Mutations in a minibinder designed against a Sphingomonas UrcA family protein

The target is a UrcA family protein from Sphingomonas.

Target sequence: MLLMLQSAPPAPPPEEEILVLSRKMRLIEVDIKAPRRRGKLVLERCRVTNPTGRPELDAIPCEAARACMLDNPATRKQLSQCVEDKAQVRLDAVVAAWRTAA

Starting binder sequence: NASLRSKRRALRLLRERAERFRRLLRAGRRGGASRSEVAEFLDSIFNFFFRFLIRFDDDDDDDDDAALLEYMRAILEKLDDEYEDFLRRRR

Co-folded model of the target and the binder:
Amino acid sequence: MLLMLQSAPPAPPPEEEILVLSRKMRLIEVDIKAPRRRGKLVLERCRVTNPTGRPELDAIPCEAARACMLDNPATRKQLSQCVEDKAQVRLDAVVAAWRTAA
Amino acid sequence: NASLRSKRRALRLLRERAERFRRLLRAGRRGGASRSEVAEFLDSIFNFFFRFLIRFDDDDDDDDDAALLEYMRAILEKLDDEYEDFLRRRR
Repeated sequence: MLLMLQSAPPAPPPEEEILVLSRKMRLIEVDIKAPRRRGKLVLERCRVTNPTGRPELDAIPCEAARACMLDNPATRKQLSQCVEDKAQVRLDAVVAAWRTAA
Repeated sequence: NASLRSKRRALRLLRERAERFRRLLRAGRRGGASRSEVAEFLDSIFNFFFRFLIRFDDDDDDDDDAALLEYMRAILEKLDDEYEDFLRRRR
């Protein structure tokens, strides 16, 4: 069993819980430190402050933020919108993986 | 201002959608709406009003109106709780 490991949880949630968990992920609070250095935003820290308890969901906002920095967002508002967009894509992928494994 | 007026409009729309959702829940409890209809309507609310609550450590911009966003978030959380109650009655 994987209880002693830092790997992803082994079992997908039941179908009725998938929708609940996806909505909880959409309400995750994210603290970002993204100061402007030499005219560009720099991602110095990203942290989820109210995790869902599912590592595959809790990783999504900061993975999205790191991916968004590749697009060189000009403003923090642009960064926020990018994070929301990329997080939705990643959430859809996690949900699809859960449904395939069930 | 334009940003604040847009956020107030979004809050009014959210409140209207929340009331419609609660009516749909009552119908669903009486057998007048299917579980899929209830679920789809809630998802439409979340997809339209979805907000990560992203806080920037050095952000001192009061124009974001963090209190308004927190209020909208509280509404969404309550709708999700009400939906979970609806599901529990069916288990």

All structures and binding effects described here come from computation, not measurement.

The first mutant carries F46W in the binder's second helix, where F46 rests against target R23 and L27. Introduced into this binder, F46W is predicted to be a setback for binding. The mutant cannot be placed on the target with confidence, so its contacts are unknown. The larger indole may not fit a space that accommodates a phenyl ring.

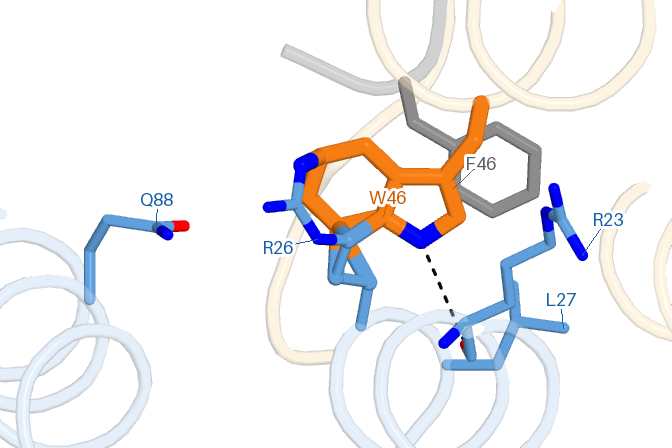
F46W near target R23, R26, L27 and Q88, with the old side chain in gray, the new one in orange and target residues in blue. Dashes in these pictures mark polar contacts in a single prediction; the description keeps to bonds found in a majority of the models.

L53Y changes the end of the same helix, where L53 lies against target E29 and forms a backbone hydrogen bond with target V30. As far as predicted binding goes, L53Y is about neutral. Y53 only grazes the target, while binder R55 and D80 gain salt bridges with target E29 and K24. These gains may offset the weaker local contact, and L53 stays.

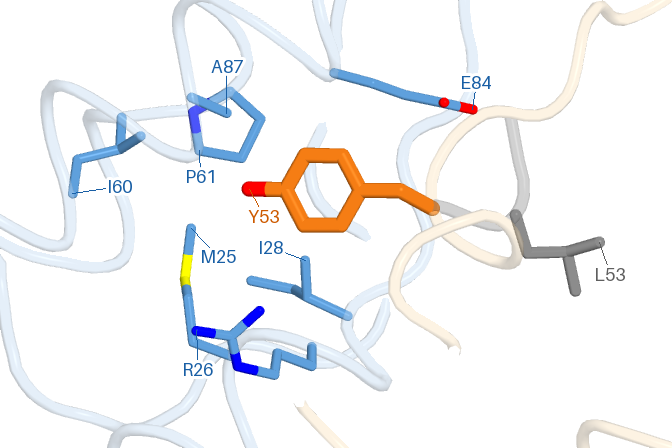
L53Y with target M25, R26, I28, I60, P61, E84 and A87.

In E77T+R91F, the binder's third helix loses a glutamate that leans on target L27, and its C terminus loses an arginine with no lasting target contact. The sequence containing both mutations is expected to bind about as tightly as the starting design. T77 hardly reaches L27, and F91 finds no partner. Binder R73 trades its salt bridge with target E29 for hydrogen bonds to the backbone of target R26 and I28, apparently an even exchange. Neither mutation is kept.

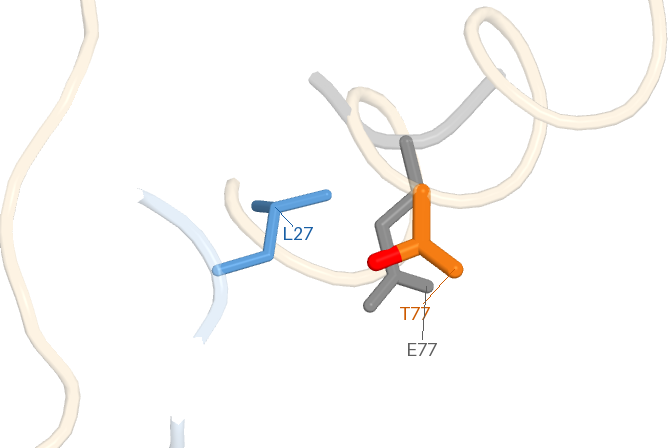
E77T beside target L27.

E70R reverses a charge in the third helix that has no regular partner on the target. The computed effect on binding is essentially neutral. R70 does not engage the target either, and binder R73 again gives up target E29, this time for the backbone of target R26. The added positive charge seems to bring no net gain, and E70 remains.

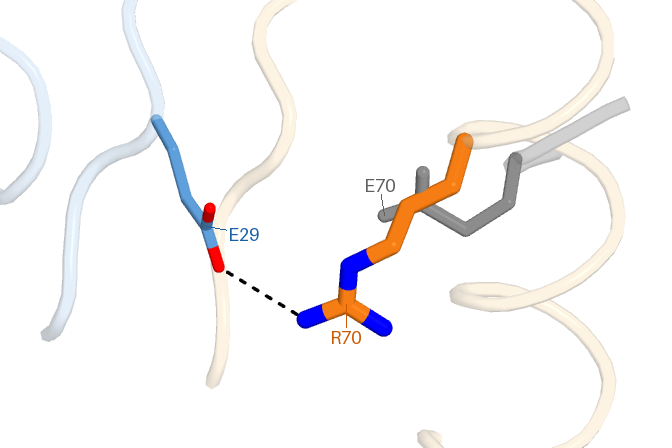
E70R near target E29.

D43N removes a charge from the second helix, where D43 forms a salt bridge with target R23. For binding the target, D43N is predicted to be beneficial. N43 lies against target L19 and R23 and hydrogen bonds with the L19 backbone and with target S22 and R23. An amide can both donate and accept hydrogen bonds, which probably suits this partly nonpolar surface better than a carboxylate does. This mutant becomes the best design so far.

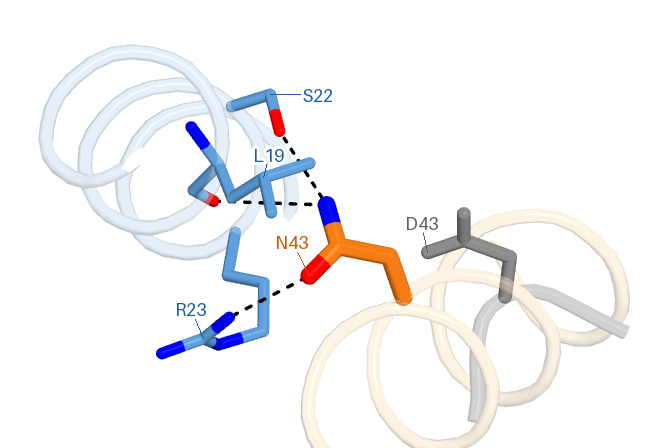
D43N with target L19, S22 and R23.

Y83F deletes the hydroxyl from a third-helix tyrosine that only brushes target R23. The sequence containing Y83F is predicted to bind much more loosely than the best design so far. No reliable binding geometry emerges. The tyrosine's faint contact does not explain so large a loss, although the hydroxyl may help this polar edge of the interface.

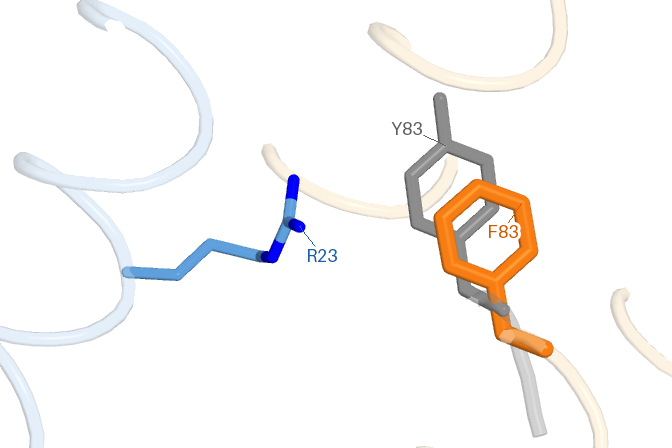
Y83F, laid onto the earlier design's pose, beside target R23.

A39N lies one helical turn before binder N43, where alanine has only marginal contact with target L19 and R23. Introduced into this binder, A39N is a large improvement for modelled binding. N39 settles against L19 and hydrogen bonds with R23 and the backbone of target E16. Binder N43 gives up some of its contacts with L19 and R23, and binder L76 leaves target L27. The longer, polar side chain probably anchors a stretch of target helix that alanine could scarcely reach. A39N joins D43N in the best design so far.

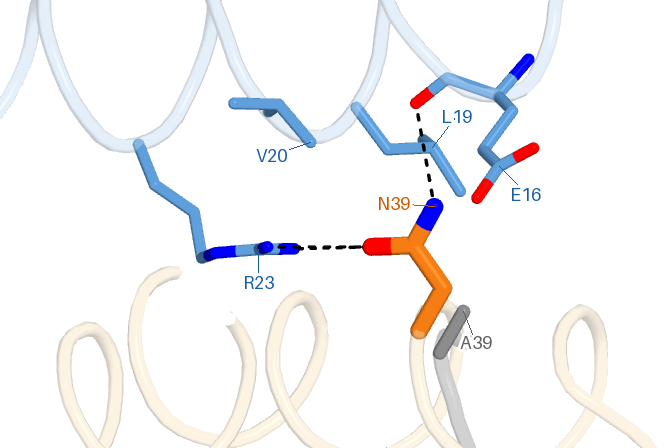
A39N with target E16, L19, V20 and R23.

F56I affects the binder's short strand, where F56 nestles among target I32, A34, R76 and L79. In terms of predicted binding, F56I is detrimental. I56 keeps most of these neighbors but exchanges A34 for target S80, and binder D57 and D58 lose their salt bridges with target R45 and R76. The broad ring may both fill the site better and position the acidic loop that follows it.

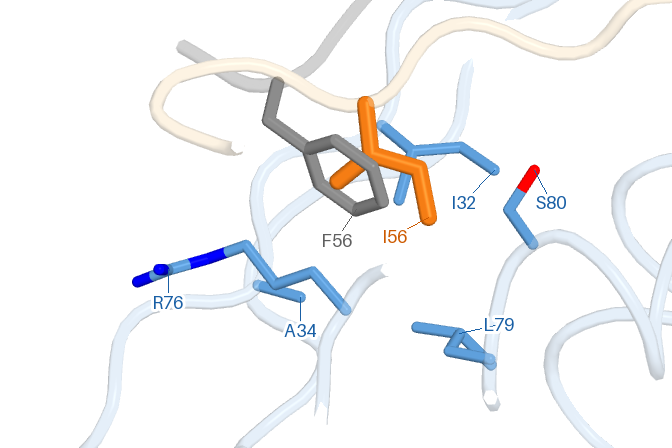
F56I among target I32, A34, R76, L79 and S80.

R51K+R73E replaces two binder arginines. R51, in the second helix, forms a salt bridge with target E84, while R73 touches target L27 and hydrogen bonds to its backbone. The double mutant is expected to bind far more loosely than the best design so far. Its position on the target is uncertain. Glutamate cannot donate the hydrogen bond and could be repelled by target E29, and lysine may pair less well with E84, but the two effects cannot be separated.

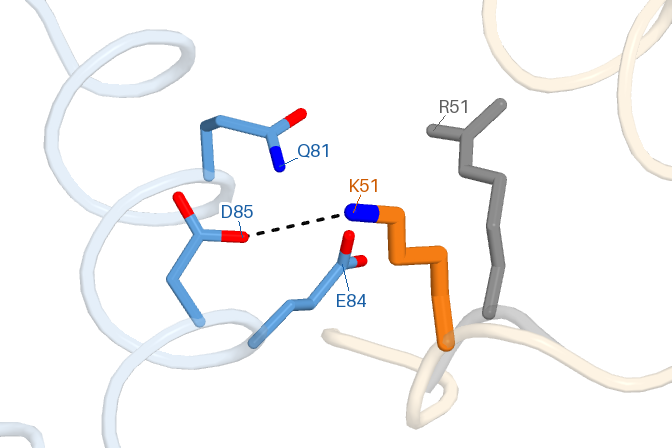
R51K near target Q81, E84 and D85.

In N47D+L87A, the old asparagine in the second helix hydrogen bonds with target R26, and the leucine in the third helix just grazes target E16. Together, the mutations are predicted to improve binding. D47 forms a salt bridge with R26, while A87 sits clear of the target. Binder N43 regains packing against target R23, F50 reaches target Q88, and D80 pairs with target K24. The new charge pair at R26 is a plausible cause, though neither mutation is tested alone. Both enter the best design so far.

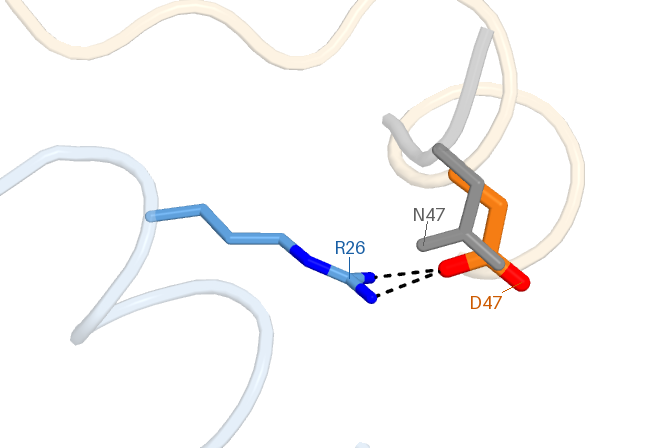
N47D beside target R26.

N39V+F52K alters both ends of the second helix. N39 contacts target E16, L19 and R23, and F52 lies against target M25, P61, E84 and A87. Where binding is concerned, the pair is predicted to be strongly detrimental. The complex no longer has a well-defined arrangement. Valine cannot make the amide's hydrogen bonds, and lysine brings a charge to a largely nonpolar patch, so either could be responsible.

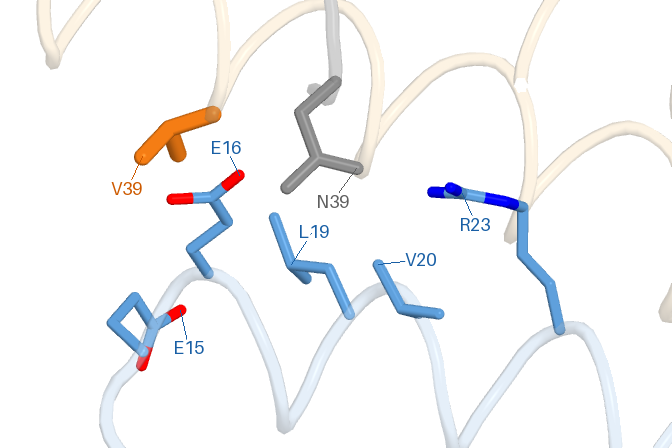
N39V, laid onto the earlier design's pose, near target E15, E16, L19, V20 and R23.

The next mutant is S44G+I54V+D80N. Binder S44 makes no lasting contact, I54 in the strand touches target I32, S80 and V83, and D80 in the third helix forms salt bridges with target R23 and K24. This sequence is expected to bind more loosely than the best design so far. V54 keeps the same neighbors, and N80 rests against target V20 and R23, hydrogen bonding with R23 and the V20 backbone. However, binder N43 loses packing against target L19 and R23, and F50 leaves target R26. A helix loosened by glycine or a smaller side chain at 54 could contribute, but this mutant cannot single out a cause.

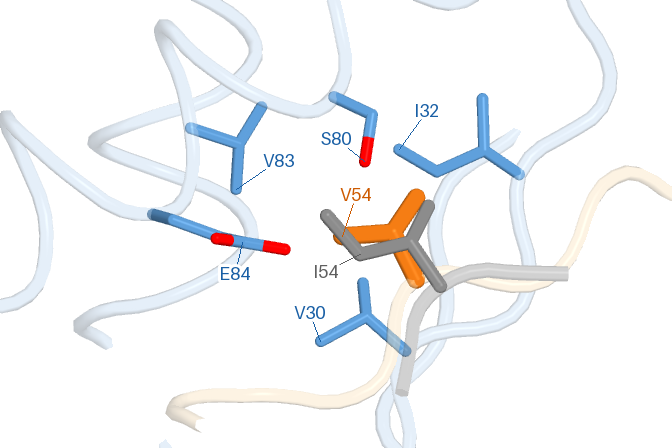
I54V with target V30, I32, S80, V83 and E84.

L53M+A66R+D80N combines the same amide substitution with different partners. Beforehand, binder L53 contacts target E29 and the V30 backbone, A66 in the third helix does not engage the target, and D80 pairs with target R23 and K24. Introduced together, these mutations are an improvement for predicted binding. M53 keeps the backbone hydrogen bond and reaches target L27, R66 forms a salt bridge with E29, and N80 again engages target V20 and R23. Binder F50 gains target M25, E84 and A87, although the contacts of binder R35 and N39 with target E16 are lost. Better nonpolar packing and the added charge pair may outweigh the losses, with no single mutation demonstrably responsible. All three are carried into the best design so far.

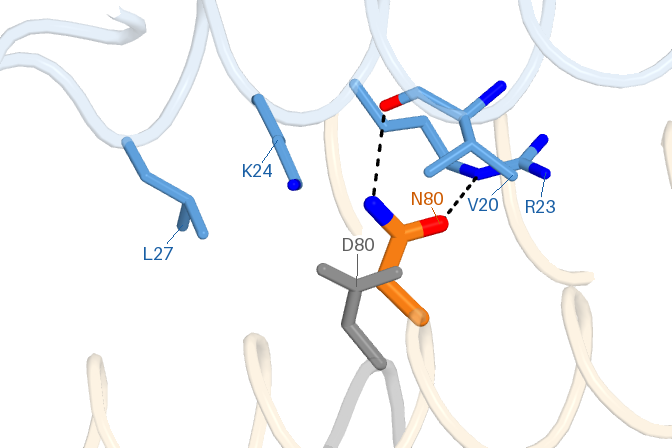
D80N with target V20, R23, K24 and L27.

I54V is now made alone, in a design where I54 lies against target S80, V83 and E84. For predicted binding, it is strongly detrimental. V54 touches target I32 and S80 instead, and binder F50 loses M25, E84 and A87, even as the contacts with target E16 return. Isoleucine's extra carbon probably helps seat the binder against the target helix bearing V83. This may also account for part of the loss with S44G+I54V+D80N.

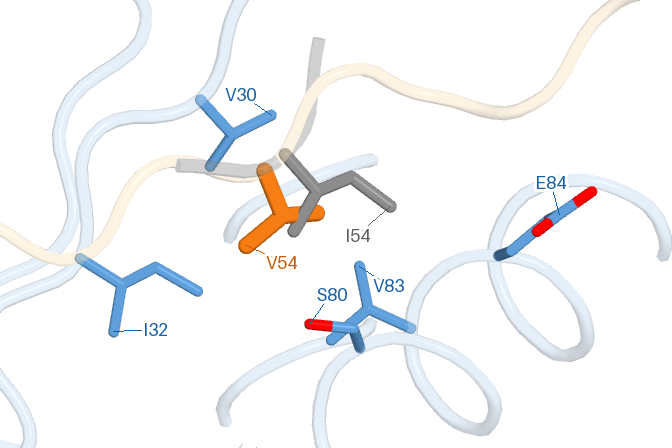
I54V alone, with target V30, I32, S80, V83 and E84.

D57V lies just beyond the binder's strand. D57 forms a backbone hydrogen bond with target I32, touches target K33 and makes a salt bridge with target R45. The sequence containing D57V is predicted to bind much more loosely than the best design so far. V57 retains the backbone bond and touches target D31 and K33, but the R45 salt bridge is gone. Binder F50 and M53 also slip away from target M25 and L27, respectively. The carboxylate likely secures this end of the strand beside two basic target residues.

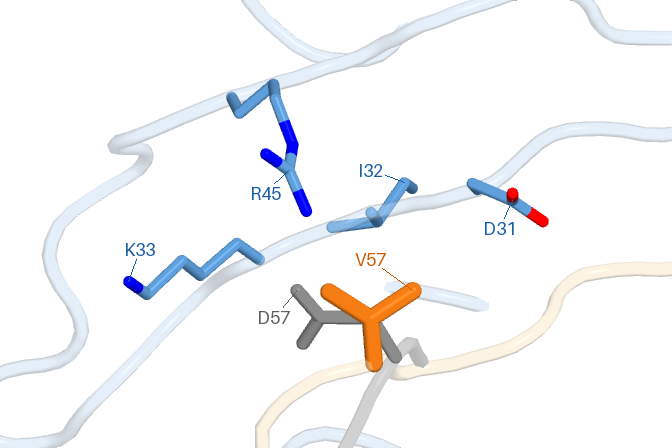
D57V with target D31, I32, K33 and R45.

I54V+D57V+R90Q changes the isoleucine lying on target S80, V83 and E84, the aspartate paired with target R45, and a binder arginine near the C terminus that has no target partner. The combination is a large setback for computed binding. V54 touches target I32 and V83, V57 again lacks the salt bridge, and Q90 stays unengaged. Packing by binder F50 and M53 diminishes. Since each valine mutation is unfavorable alone, R90Q is not needed to explain the result.

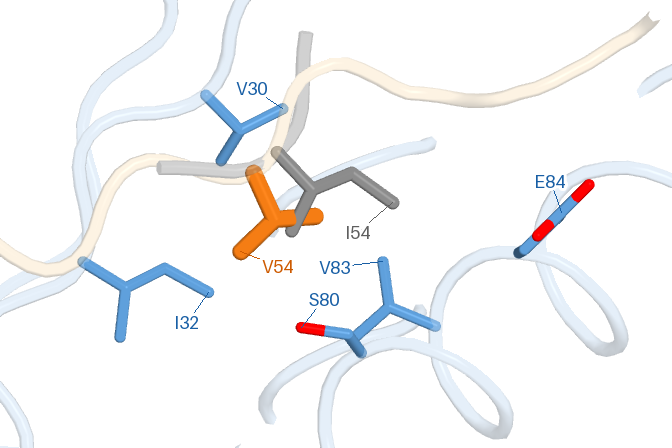
I54V in the triple mutant, with target V30, I32, S80, V83 and E84.

K78A shortens a third-helix lysine that makes no persistent contact with the target. As far as predicted binding goes, K78A is neutral. A78 is also out of contact, suggesting that this side chain contributes little to the interface. The mutation is not adopted.

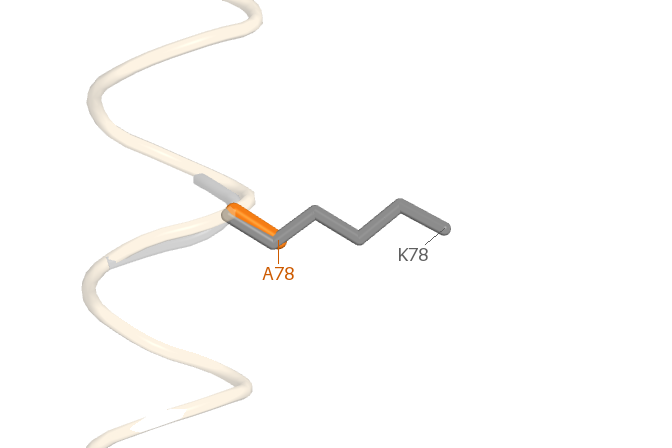
K78A, with no target residue close enough to be drawn.

D81E lengthens an acidic side chain in the same helix that likewise has no target partner. This sequence is expected to bind with roughly unchanged tightness. E81 gains no contact, probably because it also lies away from the interface, and D81 stays.

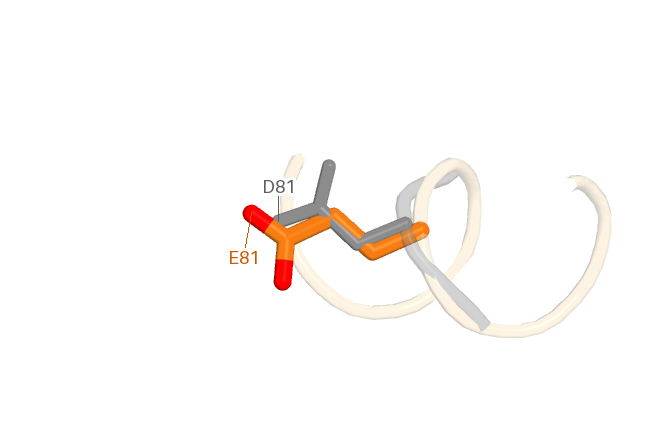
D81E, with no target residue near enough to be shown.

F48A+D57V+Y71A removes two binder aromatic rings that do not engage the target, along with the aspartate that contacts target I32, K33 and R45. Introduced into this binder, the set is predicted to be a large setback for binding. Neither alanine touches the target, and V57 once more lacks the R45 salt bridge. Binder N43 loses its hydrogen bond with target R23, and F50 leaves target M25 and E84. D57V alone causes a large loss, so any further cost to the binder's fold from the missing rings is unresolved.

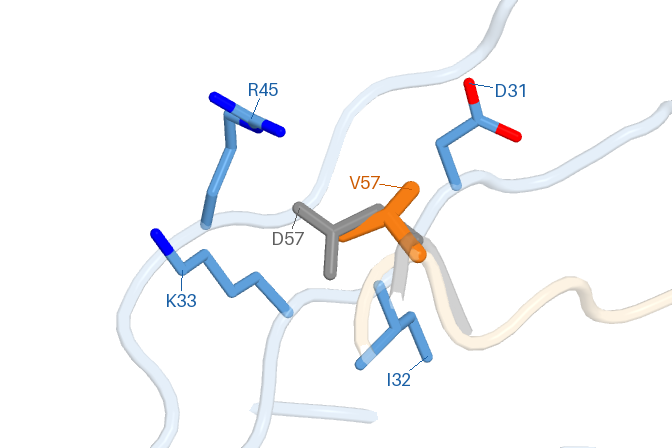
D57V in the triple mutant, with target D31, I32, K33 and R45.

The best design overall is A39N+D43N+N47D+L53M+A66R+D80N+L87A. It has a confidently modelled interface and is predicted to bind far better than the starting design.

Final binder sequence: NASLRSKRRALRLLRERAERFRRLLRAGRRGGASRSEVNEFLNSIFDFFFRFMIRFDDDDDDDDDRALLEYMRAILEKLNDEYEDFARRRR

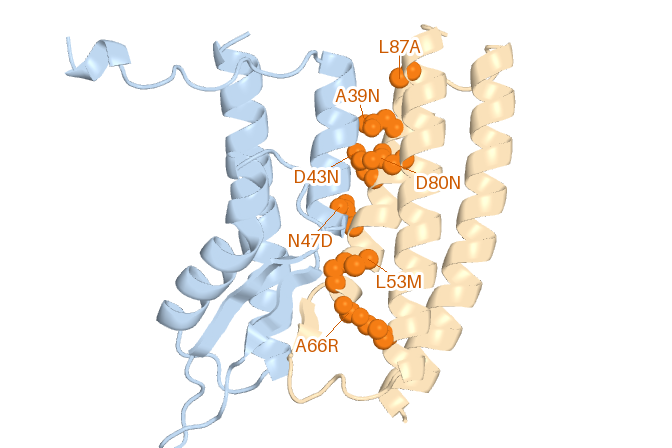
The final complex, with the target in pale blue, the binder in pale orange and side chains that differ from the start as orange spheres.

Along the target helix bearing L19, V20 and R23, the predictions favor binder side chains that can both pack and hydrogen bond. Asparagines at 39 and 43 and tyrosine at 83 each outperform the alternative compared with them singly, and N80 joins them around target R23. Binder F46 and M53 cover target L27, while F50 reaches target M25, E84 and A87. The binder's strand pairs with the target backbone at V30 and I32, and it needs isoleucine at 54 and phenylalanine at 56 more than smaller nonpolar substitutes to fill the space beside target L79, S80 and V83.

The predictions also favor complementary charges around this core, most clearly binder D57 opposite target R45. Binder D47 meets target R26, D58 and D59 meet target R76, and R55, R66 and R73 surround target E29, although these pairs are not tested singly. The mutations to avoid are tryptophan at 46, valine at 54 or 57, isoleucine at 56 and phenylalanine at 83, along with the combinations R51K+R73E and N39V+F52K. The changes tried at binder positions 70, 78 and 81, which lack a favorable target contact, leave predicted binding much the same.